A minibinder for the RPC9 subunit of RNA polymerase III

A methionine on a loop marked the middle of the binding site on RPC9, a subunit of DNA-directed RNA polymerase III from flowering plants (Mesangiospermae). It offered a partner both a nonpolar side chain to cover and a backbone to pair with, and helices supplied most of the surrounding surface. Variants of an 81-residue minibinder were compared at this site. All structures and outcomes were computed rather than measured, so even the most believable effects on binding remain predictions.

Target sequence: MKIKNANDGAMTNFEVLSFLQSRGASKEVAATVAPSEYKVFQYLVDTAANKQTKESVSDLLGKVKKYDLAKAEVLNIINLSPTLPVGIYTIVEKCDARLGEDGAQELADIVAEVSPPPEQPRSEEGLPQANDV

Starting binder sequence: GGEVFAFIFENLTEPPEEKGNSFLSRLLRYAKSAQEAKDIIEREFPDADVVIFEDEPDYAILGAGFDSQAAAMNFARRILQ

Predicted structure:
């Protein structure tokens, strides 16, 4: 299987997880992959990779293109999905000099924006507020 | 636990066009099998725990695990440079 991405032969954790799932890996089924592959699947399913989609990763790539980040910085942003500036500072070398004082916050906001929203509790947002007990 | 990075190798028996001198580009050019690629990675990164996910005639998928997020980020930085 050939996986197309922006990293020229390096795969994101999302792509690895997607590959293992296409081979039949799931929380219930280990027998379709080697034991070492299943251990990686079990690790990845509890990371940001399991919350990503092909669309969200593609959207992130498009939105960060203007920052001229190194390939490794882009890969690490995808894999770690930092939503706070401190996470961006640990990934992007010389962040203030390269992106300016606001760049880390802007990148963190982009990551938060493209992330799938958490499963929402049942709320009155989708229903009339007149629902009374 | 550590972070896991995976690699895809296209056409291991037919080297790709010249694309640069990064570690990943050289690995994709010269490794003839998933095991040889693993050996090369482990030689350059002795602290990597390399796993072979797939070993096919025309591609391979490997991952490298590390004991820390910092080590995993440095690995990505070095292989994609």
């Amino acid at each position: 299987m050939k996986i197309k991405n922006a990293n020229d032969g390096a795969m994101t954790n999302f792509e690895v997880l997607s590959f293992l799932q296409s081979r039949g890996a799931s929380k219930e089924v280990a027998a379709t992959v080697a034991p070492s592959e299943y251990k990686v699947f079990q690790y990845l399913v509890d990371t940001a990779a399991n919350k990503q989609t092909k669309e969200s990763v593609s959207d992130l790539l498009g939105k960060v293109k203007k920052y001229d980040l190194a390939k490794a910085e882009v890969l690490n942003i995808i894999n770690l999905s930092p939503t706070l500036p401190v996470g961006i500072y640990t990934i992007v070398e010389k962040c203030d000099a390269r992106l300016g004082e606001d760049g880390a916050q802007e990148l963190a906001d982009i990551v938060a924006e493209v992330s799938p929203p958490p499963e929402q509790p049942r709320s009155e947002e989708g229903l009339p507020q007149a629902n009374d007990v | 636990g550590g972070e896991v990075f995976a690699f895809i190798f296209e056409n291991l028996t037919e080297p790709p066009e010249e694309k640069g001198n990064s570690f990943l580009s050289r690995l994709l050019r010269y490794a003839k099998s998933a095991q040889e690629a693993k050996d090369i990675i482990e030689r350059e990164f002795p602290d990597a725990d390399v796993v072979i996910f797939e070993d096919e005639p025309d591609y391979a998928i490997l991952g490298a695990g590390f004991d820390s997020q910092a080590a995993a980020m440095n690995f990505a930085r070095r292989i994609l440079q």

In the starting model, the binder's first strand ran along the target loop, with A6 making a backbone hydrogen bond to that methionine, M11, and I8 pairing likewise with G9. Binder residues V4, F53, E54 and I61 met a helical surface that included V16, F19, V40 and Y43, while the binder's third helix lay against target residues from K71 to I91. Each round introduced mutations into the best design so far, called the reference, and was judged against it.

Round 1 made V4→I in the first strand, a mutation predicted to be harmless. Valine had rested against target V40 and Y43. Isoleucine stayed on Y43 and added a hydrogen bond to it through its own backbone, but gave up V40. The exchange apparently came out even, and the reference stood.

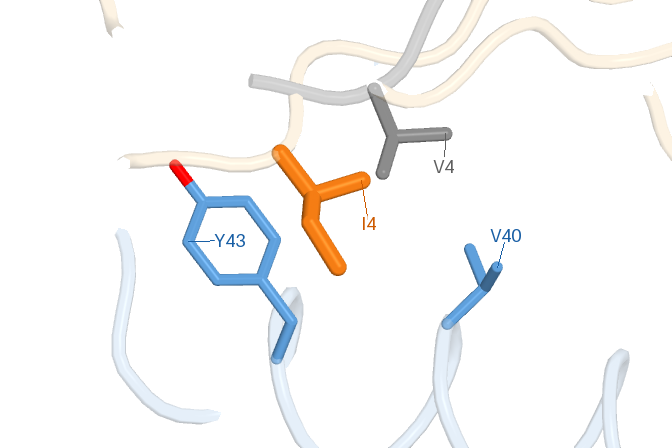
V4→I beside target V40 and Y43, with the old side chain in gray, the new one in orange and the target residues in blue. The close-ups each come from a single predicted structure, whose polar contacts are dashed; the text follows the consensus of the predictions, so the two can differ.

The charge reversal E54→K, in the second strand, was predicted to be neutral in round 2. Glutamate had lain against target F19 and formed a salt bridge with R23, whereas lysine only grazed F19, and the binder shifted its pose. The salt bridge seemed dispensable here, perhaps because the shift made up for it. E54 was retained.

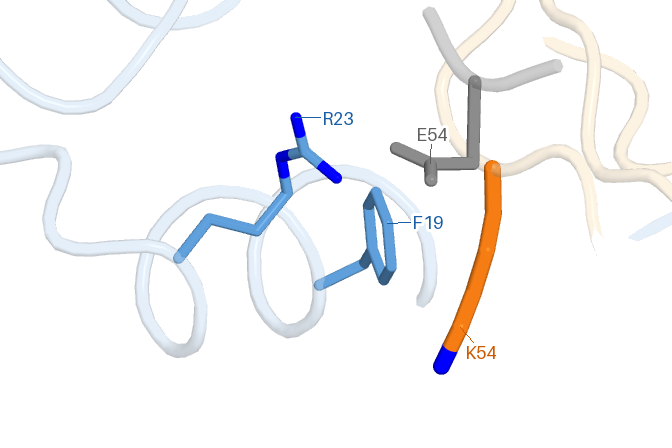
E54→K near target F19 and R23.

In round 3, F7→L in the first strand made no appreciable difference to the prediction. The phenylalanine had merely brushed target G9 and M11, and leucine settled against the target's A10. In this pose the ring probably had little to lose. The mutation was not carried forward.

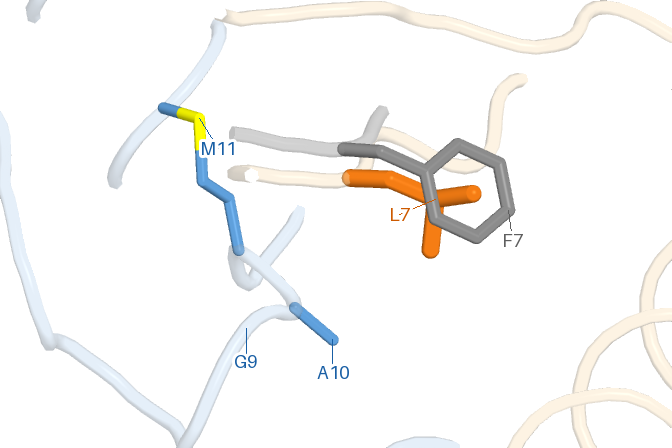
F7→L with target G9, A10 and M11.

Round 4 tried F7→Y, which was also predicted to be harmless. Tyrosine made only glancing contact with target M11, and its added hydroxyl found no steady partner on the target. The starting design remained the reference.

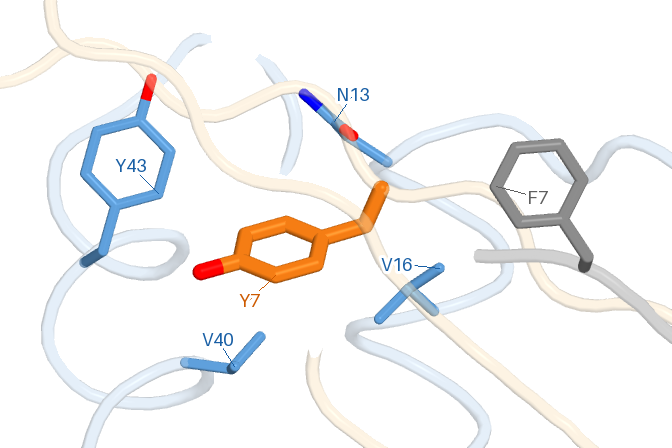
F7→Y, with the old binder laid onto the new pose, near target N13, V16, V40 and Y43.

Round 5 combined V4→A, F53→Y and L80→K, and the set was predicted to be harmful. In the reference, V4 had covered target V40 and Y43, F53 in the second strand had met V16, E37 and V40, and the binder's L80 in the third helix had nestled among A10, K71, A72 and L75. The variant could not be placed reliably on the target and was dropped. A lysine in a largely nonpolar niche beside target K71 was a plausible cause, but its effect could not be separated from the other two.

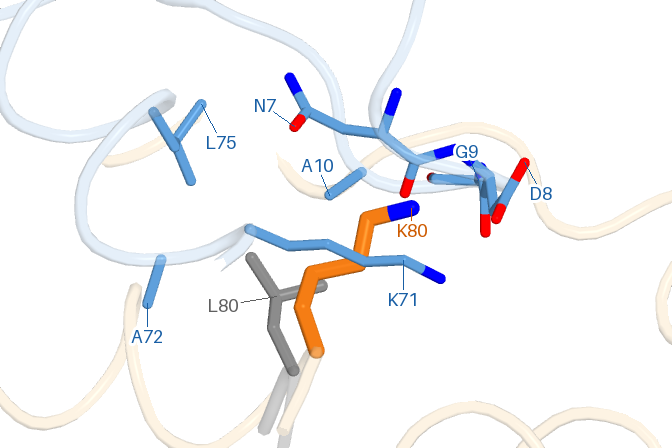
L80→K, with the variant laid onto the earlier design's pose, among target residues including A10, K71, A72 and L75.

The prediction for round 6, Q69→R in the third helix, was essentially unchanged. Arginine leaned on the target's L80 as glutamine had, presumably because both have a nonpolar stem. Elsewhere, the backbone of binder V4 gained a hydrogen bond to target N13, and binder F5 and E10 reached N79 and K4, respectively. These additions brought no net advantage, and Q69 stayed.

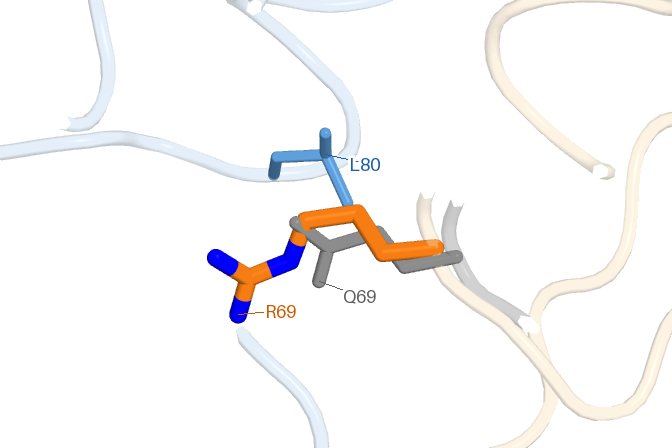
Q69→R beside target L80.

Trimming the first helix with L24→A in round 7 was predicted to be harmless. Leucine had covered target G9 and A10, while alanine kept no lasting contact. That cover seemed to contribute little, and the reference did not change.

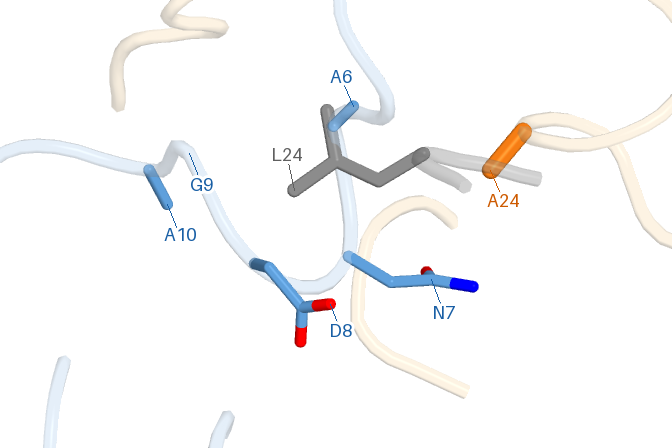
L24→A near the target loop from A6 to A10.

Round 8 placed R77→N in the third helix, with a neutral predicted effect. Arginine had hydrogen-bonded to the backbone of target I91. The shorter asparagine only skimmed A72 and N76, and binder M73 lost its contact with target N76. Neither lost interaction appeared essential, but the mutation offered no gain and was set aside.

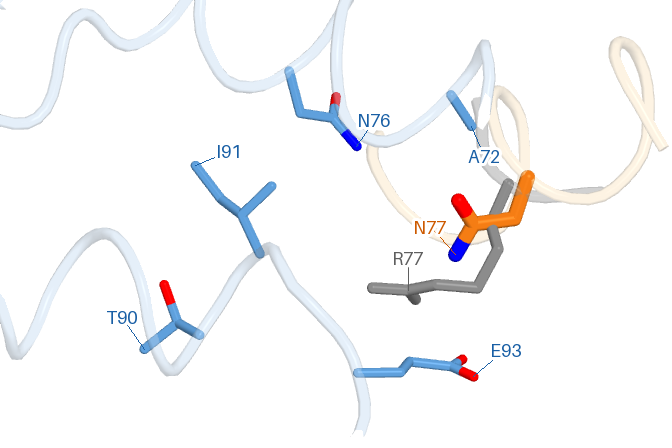
R77→N with target A72, N76, T90, I91 and E93.

In round 9, E10→A in the first strand was predicted to be very helpful, and the variant became the reference. Neither side chain held a steady contact with the target, so local contacts did not explain the gain. Elsewhere, binder E3 gained a salt bridge to target K39, F9 came to rest on target I3, and F7 paired its backbone with M11, while the binder's L80 left target L75. Because M11 had originally paired with binder A6, the strand appeared to have slipped along the loop by one residue. Removing the glutamate may have favored this new alignment.

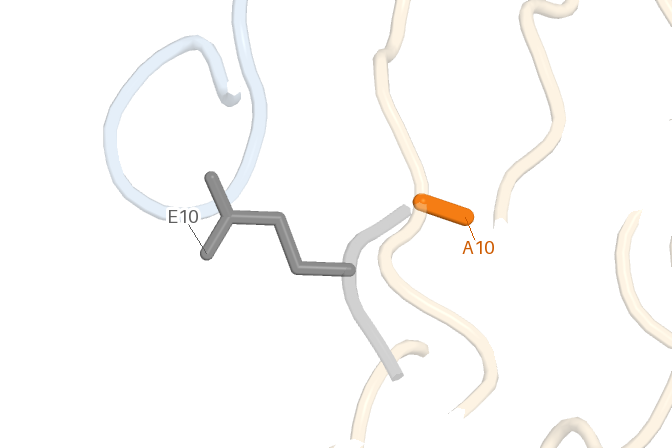
E10→A, with the old binder laid onto the new pose and no target residue near enough to be drawn.

Round 10 brought together F9→L, K19→P and Q69→R, a combination predicted to be very harmful and not kept. In the first strand, leucine preserved the backbone pairing with target G9 and the contact with M11, but lacked phenylalanine's contact with I3. Position 19, in a binder loop, had no stable target contact before or after, and position 69 stayed on the target's L80. Q69→R had been neutral in an earlier background, so the lost I3 contact or a loop constrained by proline seemed likelier causes, although neither was tested alone.

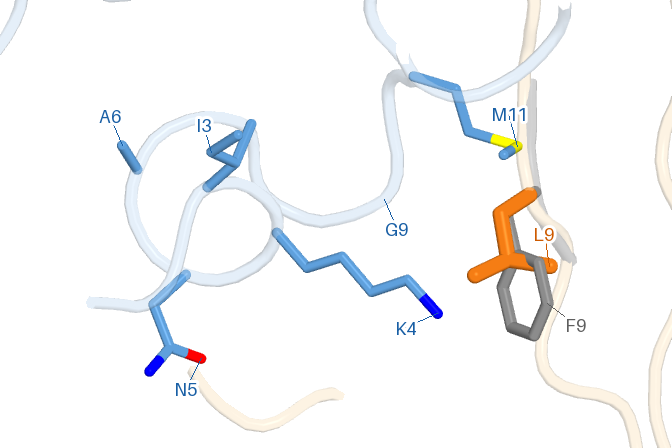
F9→L with target I3, K4, N5, A6, G9 and M11.

G2→P, F9→R and A76→N, made together in round 11, were predicted to be helpful, and all three entered the reference. Near the binder's amino terminus, proline lightly touched target K39, where glycine had made no steady contact. Arginine kept the pairing with target G9 and the contact with M11, but lost I3 and approached the like charge of K2. In the third helix, alanine had only grazed target A72, L75 and N76, whereas asparagine lay against L75 and hydrogen-bonded to the target's N76. Binder E3 lost its salt bridge to K39, and F53 lost a contact with target F19. The closer fit of the helix may have outweighed these losses, but the credit belonged to the set.

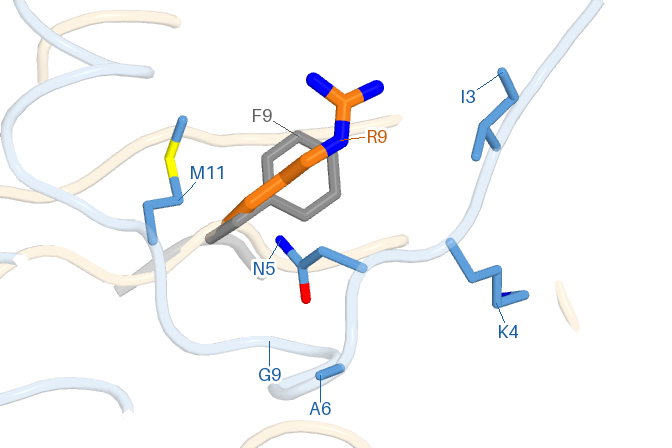
F9→R with target I3, K4, N5, A6, G9 and M11.

Round 12 made I8→N in the first strand, and it was predicted to be harmful. By now isoleucine had only faint contact with target G9, A10 and M11. Asparagine sat against G9 and hydrogen-bonded to its backbone, so the contacts did not account for the decline. Isoleucine, being nonpolar and branched near the backbone, may have supported the strand or the binder's fold better. It was retained.

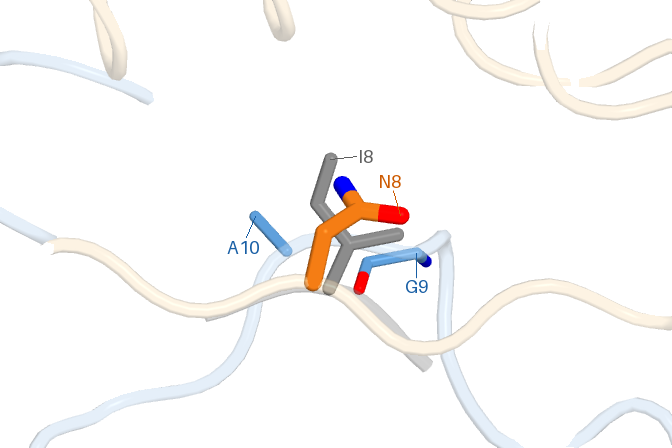
I8→N beside target G9 and A10.

For round 13, F5→L, F7→L and L24→D were combined and predicted to be strongly harmful. In the reference, F5 lay on target V40 and Y43, L24 touched G9, and F7 paired with M11 while fitting among N13, V16, V40 and L44. No dependable pose emerged for the variant, which was discarded. F7→L had been harmless when the ring was scarcely engaged, but that result need not have held in the new alignment. Shrinking both aromatic residues may have left the nonpolar surface poorly filled, and the new charge at position 24 may also have contributed.

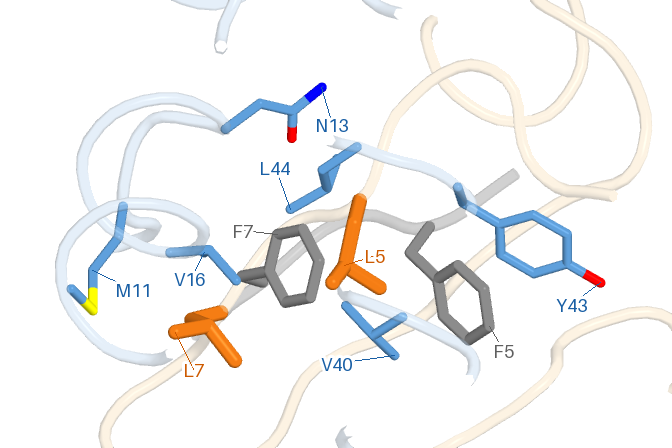
F7→L and F5→L with target M11, N13, V16, V40, Y43 and L44.

In round 14, the single mutation F53→L was predicted to be helpful and was carried forward. Phenylalanine had contacted target V16, E37 and V40. Leucine kept E37 and V40, released V16, and formed a hydrogen bond from its backbone to R23. Farther away, binder R9 gained contact with target A6, and N11 formed hydrogen bonds with A6 and D8, while R77 lost its bond to the backbone of target I91. The smaller side chain may have let the sheet settle more closely along the target loop.

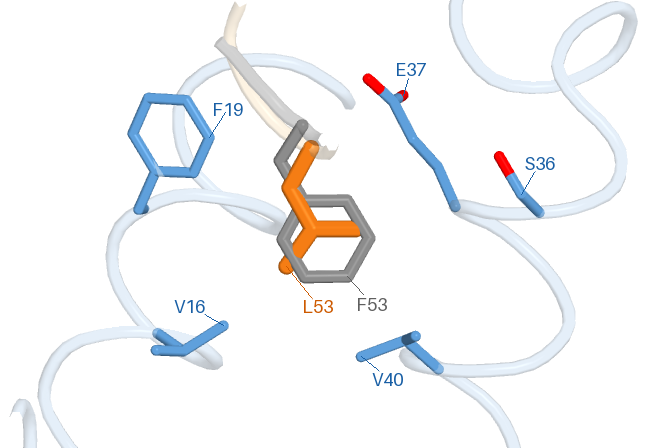
F53→L with target V16, F19, S36, E37 and V40.

R77→L, in round 15, was predicted to be harmless. Arginine had rested on target A72 and hydrogen-bonded to the backbone of T90, and leucine kept only the A72 contact. Binder K19 and Y59 lost their packing against target D8 and I3, respectively, but binder E14 also ceased to crowd the like charge of D8. The changes may have offset one another, and the reference stood.

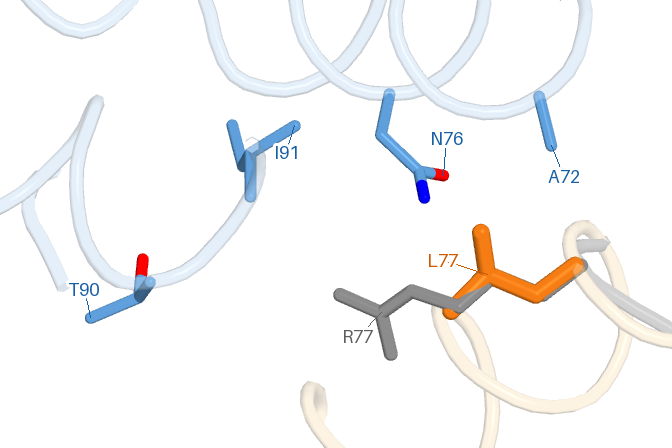
R77→L near target A72, N76, T90 and I91.

Round 16 introduced M73→F in the third helix and left the prediction about level. Methionine had touched the target's N76 and L80. Phenylalanine kept both, reached I91 and added a backbone hydrogen bond to N76, and binder R77 regained its bond to I91. Against this, binder Q69 left target L80 and E54 drew near the negative charge of target E37. The larger ring seemed to redistribute contacts without improving the whole, so M73 stayed.

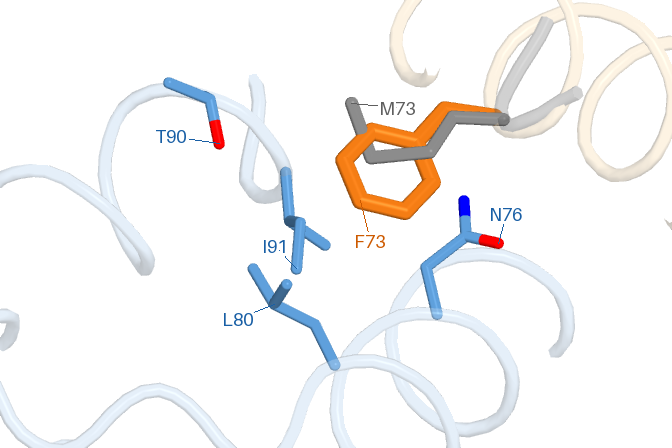
M73→F with target N76, L80, T90 and I91.

In round 17, V4→Y, R9→N and S25→N were together predicted to be harmless. Tyrosine lay on target Y43 as valine had. Asparagine at position 9 kept the G9 pairing and the M11 contact, but lacked arginine's contacts with I3, A6 and N7. In the first helix, a hydrogen bond from S25 to target D8 gave way to a slight touch. Binder F7 also lost target N13, and N11 lost its bonds to A6 and D8. These outlying interactions appeared expendable in this combination, and the reference was unchanged.

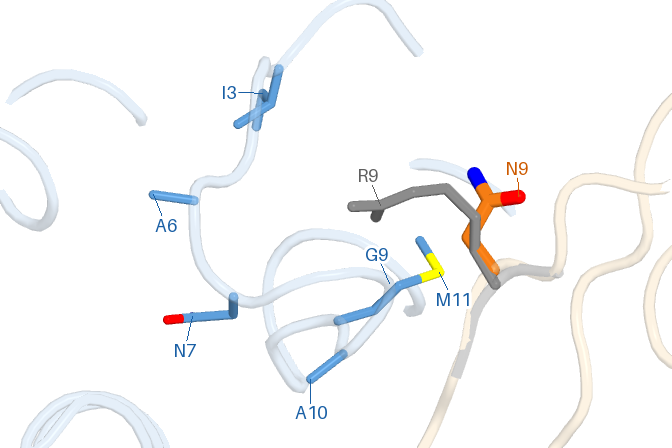
R9→N with target I3, A6, N7, G9, A10 and M11.

The best design overall was that of round 14, which carried G2→P, F9→R, E10→A, F53→L and A76→N. It was predicted to bind far better than the starting design, and its interface was modelled with confidence.

Final binder sequence: GPEVFAFIRANLTEPPEEKGNSFLSRLLRYAKSAQEAKDIIEREFPDADVVILEDEPDYAILGAGFDSQAAAMNFNRRILQ

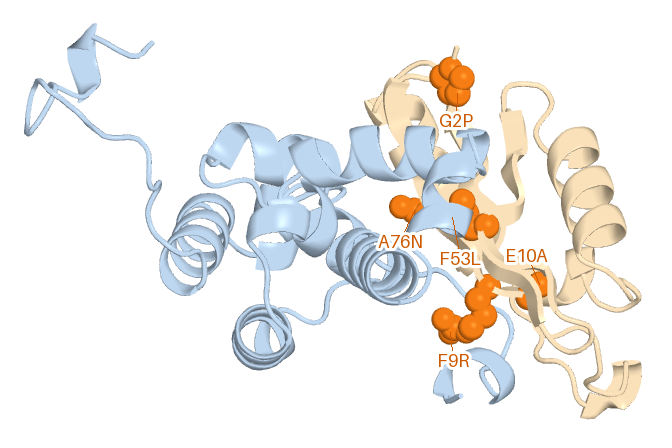
The whole final complex, with the target in pale blue, the binder in pale orange and the side chains that differ from the start as orange spheres.

Taken together, the predictions favored a binder that paired a strand with the target loop, with position 7 bonded to the backbone of M11 and position 9 to that of G9. This arrangement appeared when alanine replaced glutamate at position 10. The favored design laid F5 and F7 on the nonpolar surface around target V40, with leucine preferred to phenylalanine nearby at position 53 and isoleucine preferred to asparagine at position 8. Position 9 accommodated quite different side chains, all of which kept the backbone pairing. On the third helix, the favored design placed leucine at position 80 against target A10, K71 and A72, and asparagine at position 76 against L75 and N76, although neither was tested alone.

Binder positions 4, 54, 69, 73 and 77 tolerated the single mutations tried, and extra contacts at the edges gave no assurance of a gain. The predictions argued against an asparagine at position 8, against combinations that altered the main nonpolar contacts while placing a charge at position 24 or 80, and against the set that joined leucine at position 9 with proline at 19 and arginine at 69. Above all, they favored a well-aligned strand backed by nonpolar side chains of fitting size.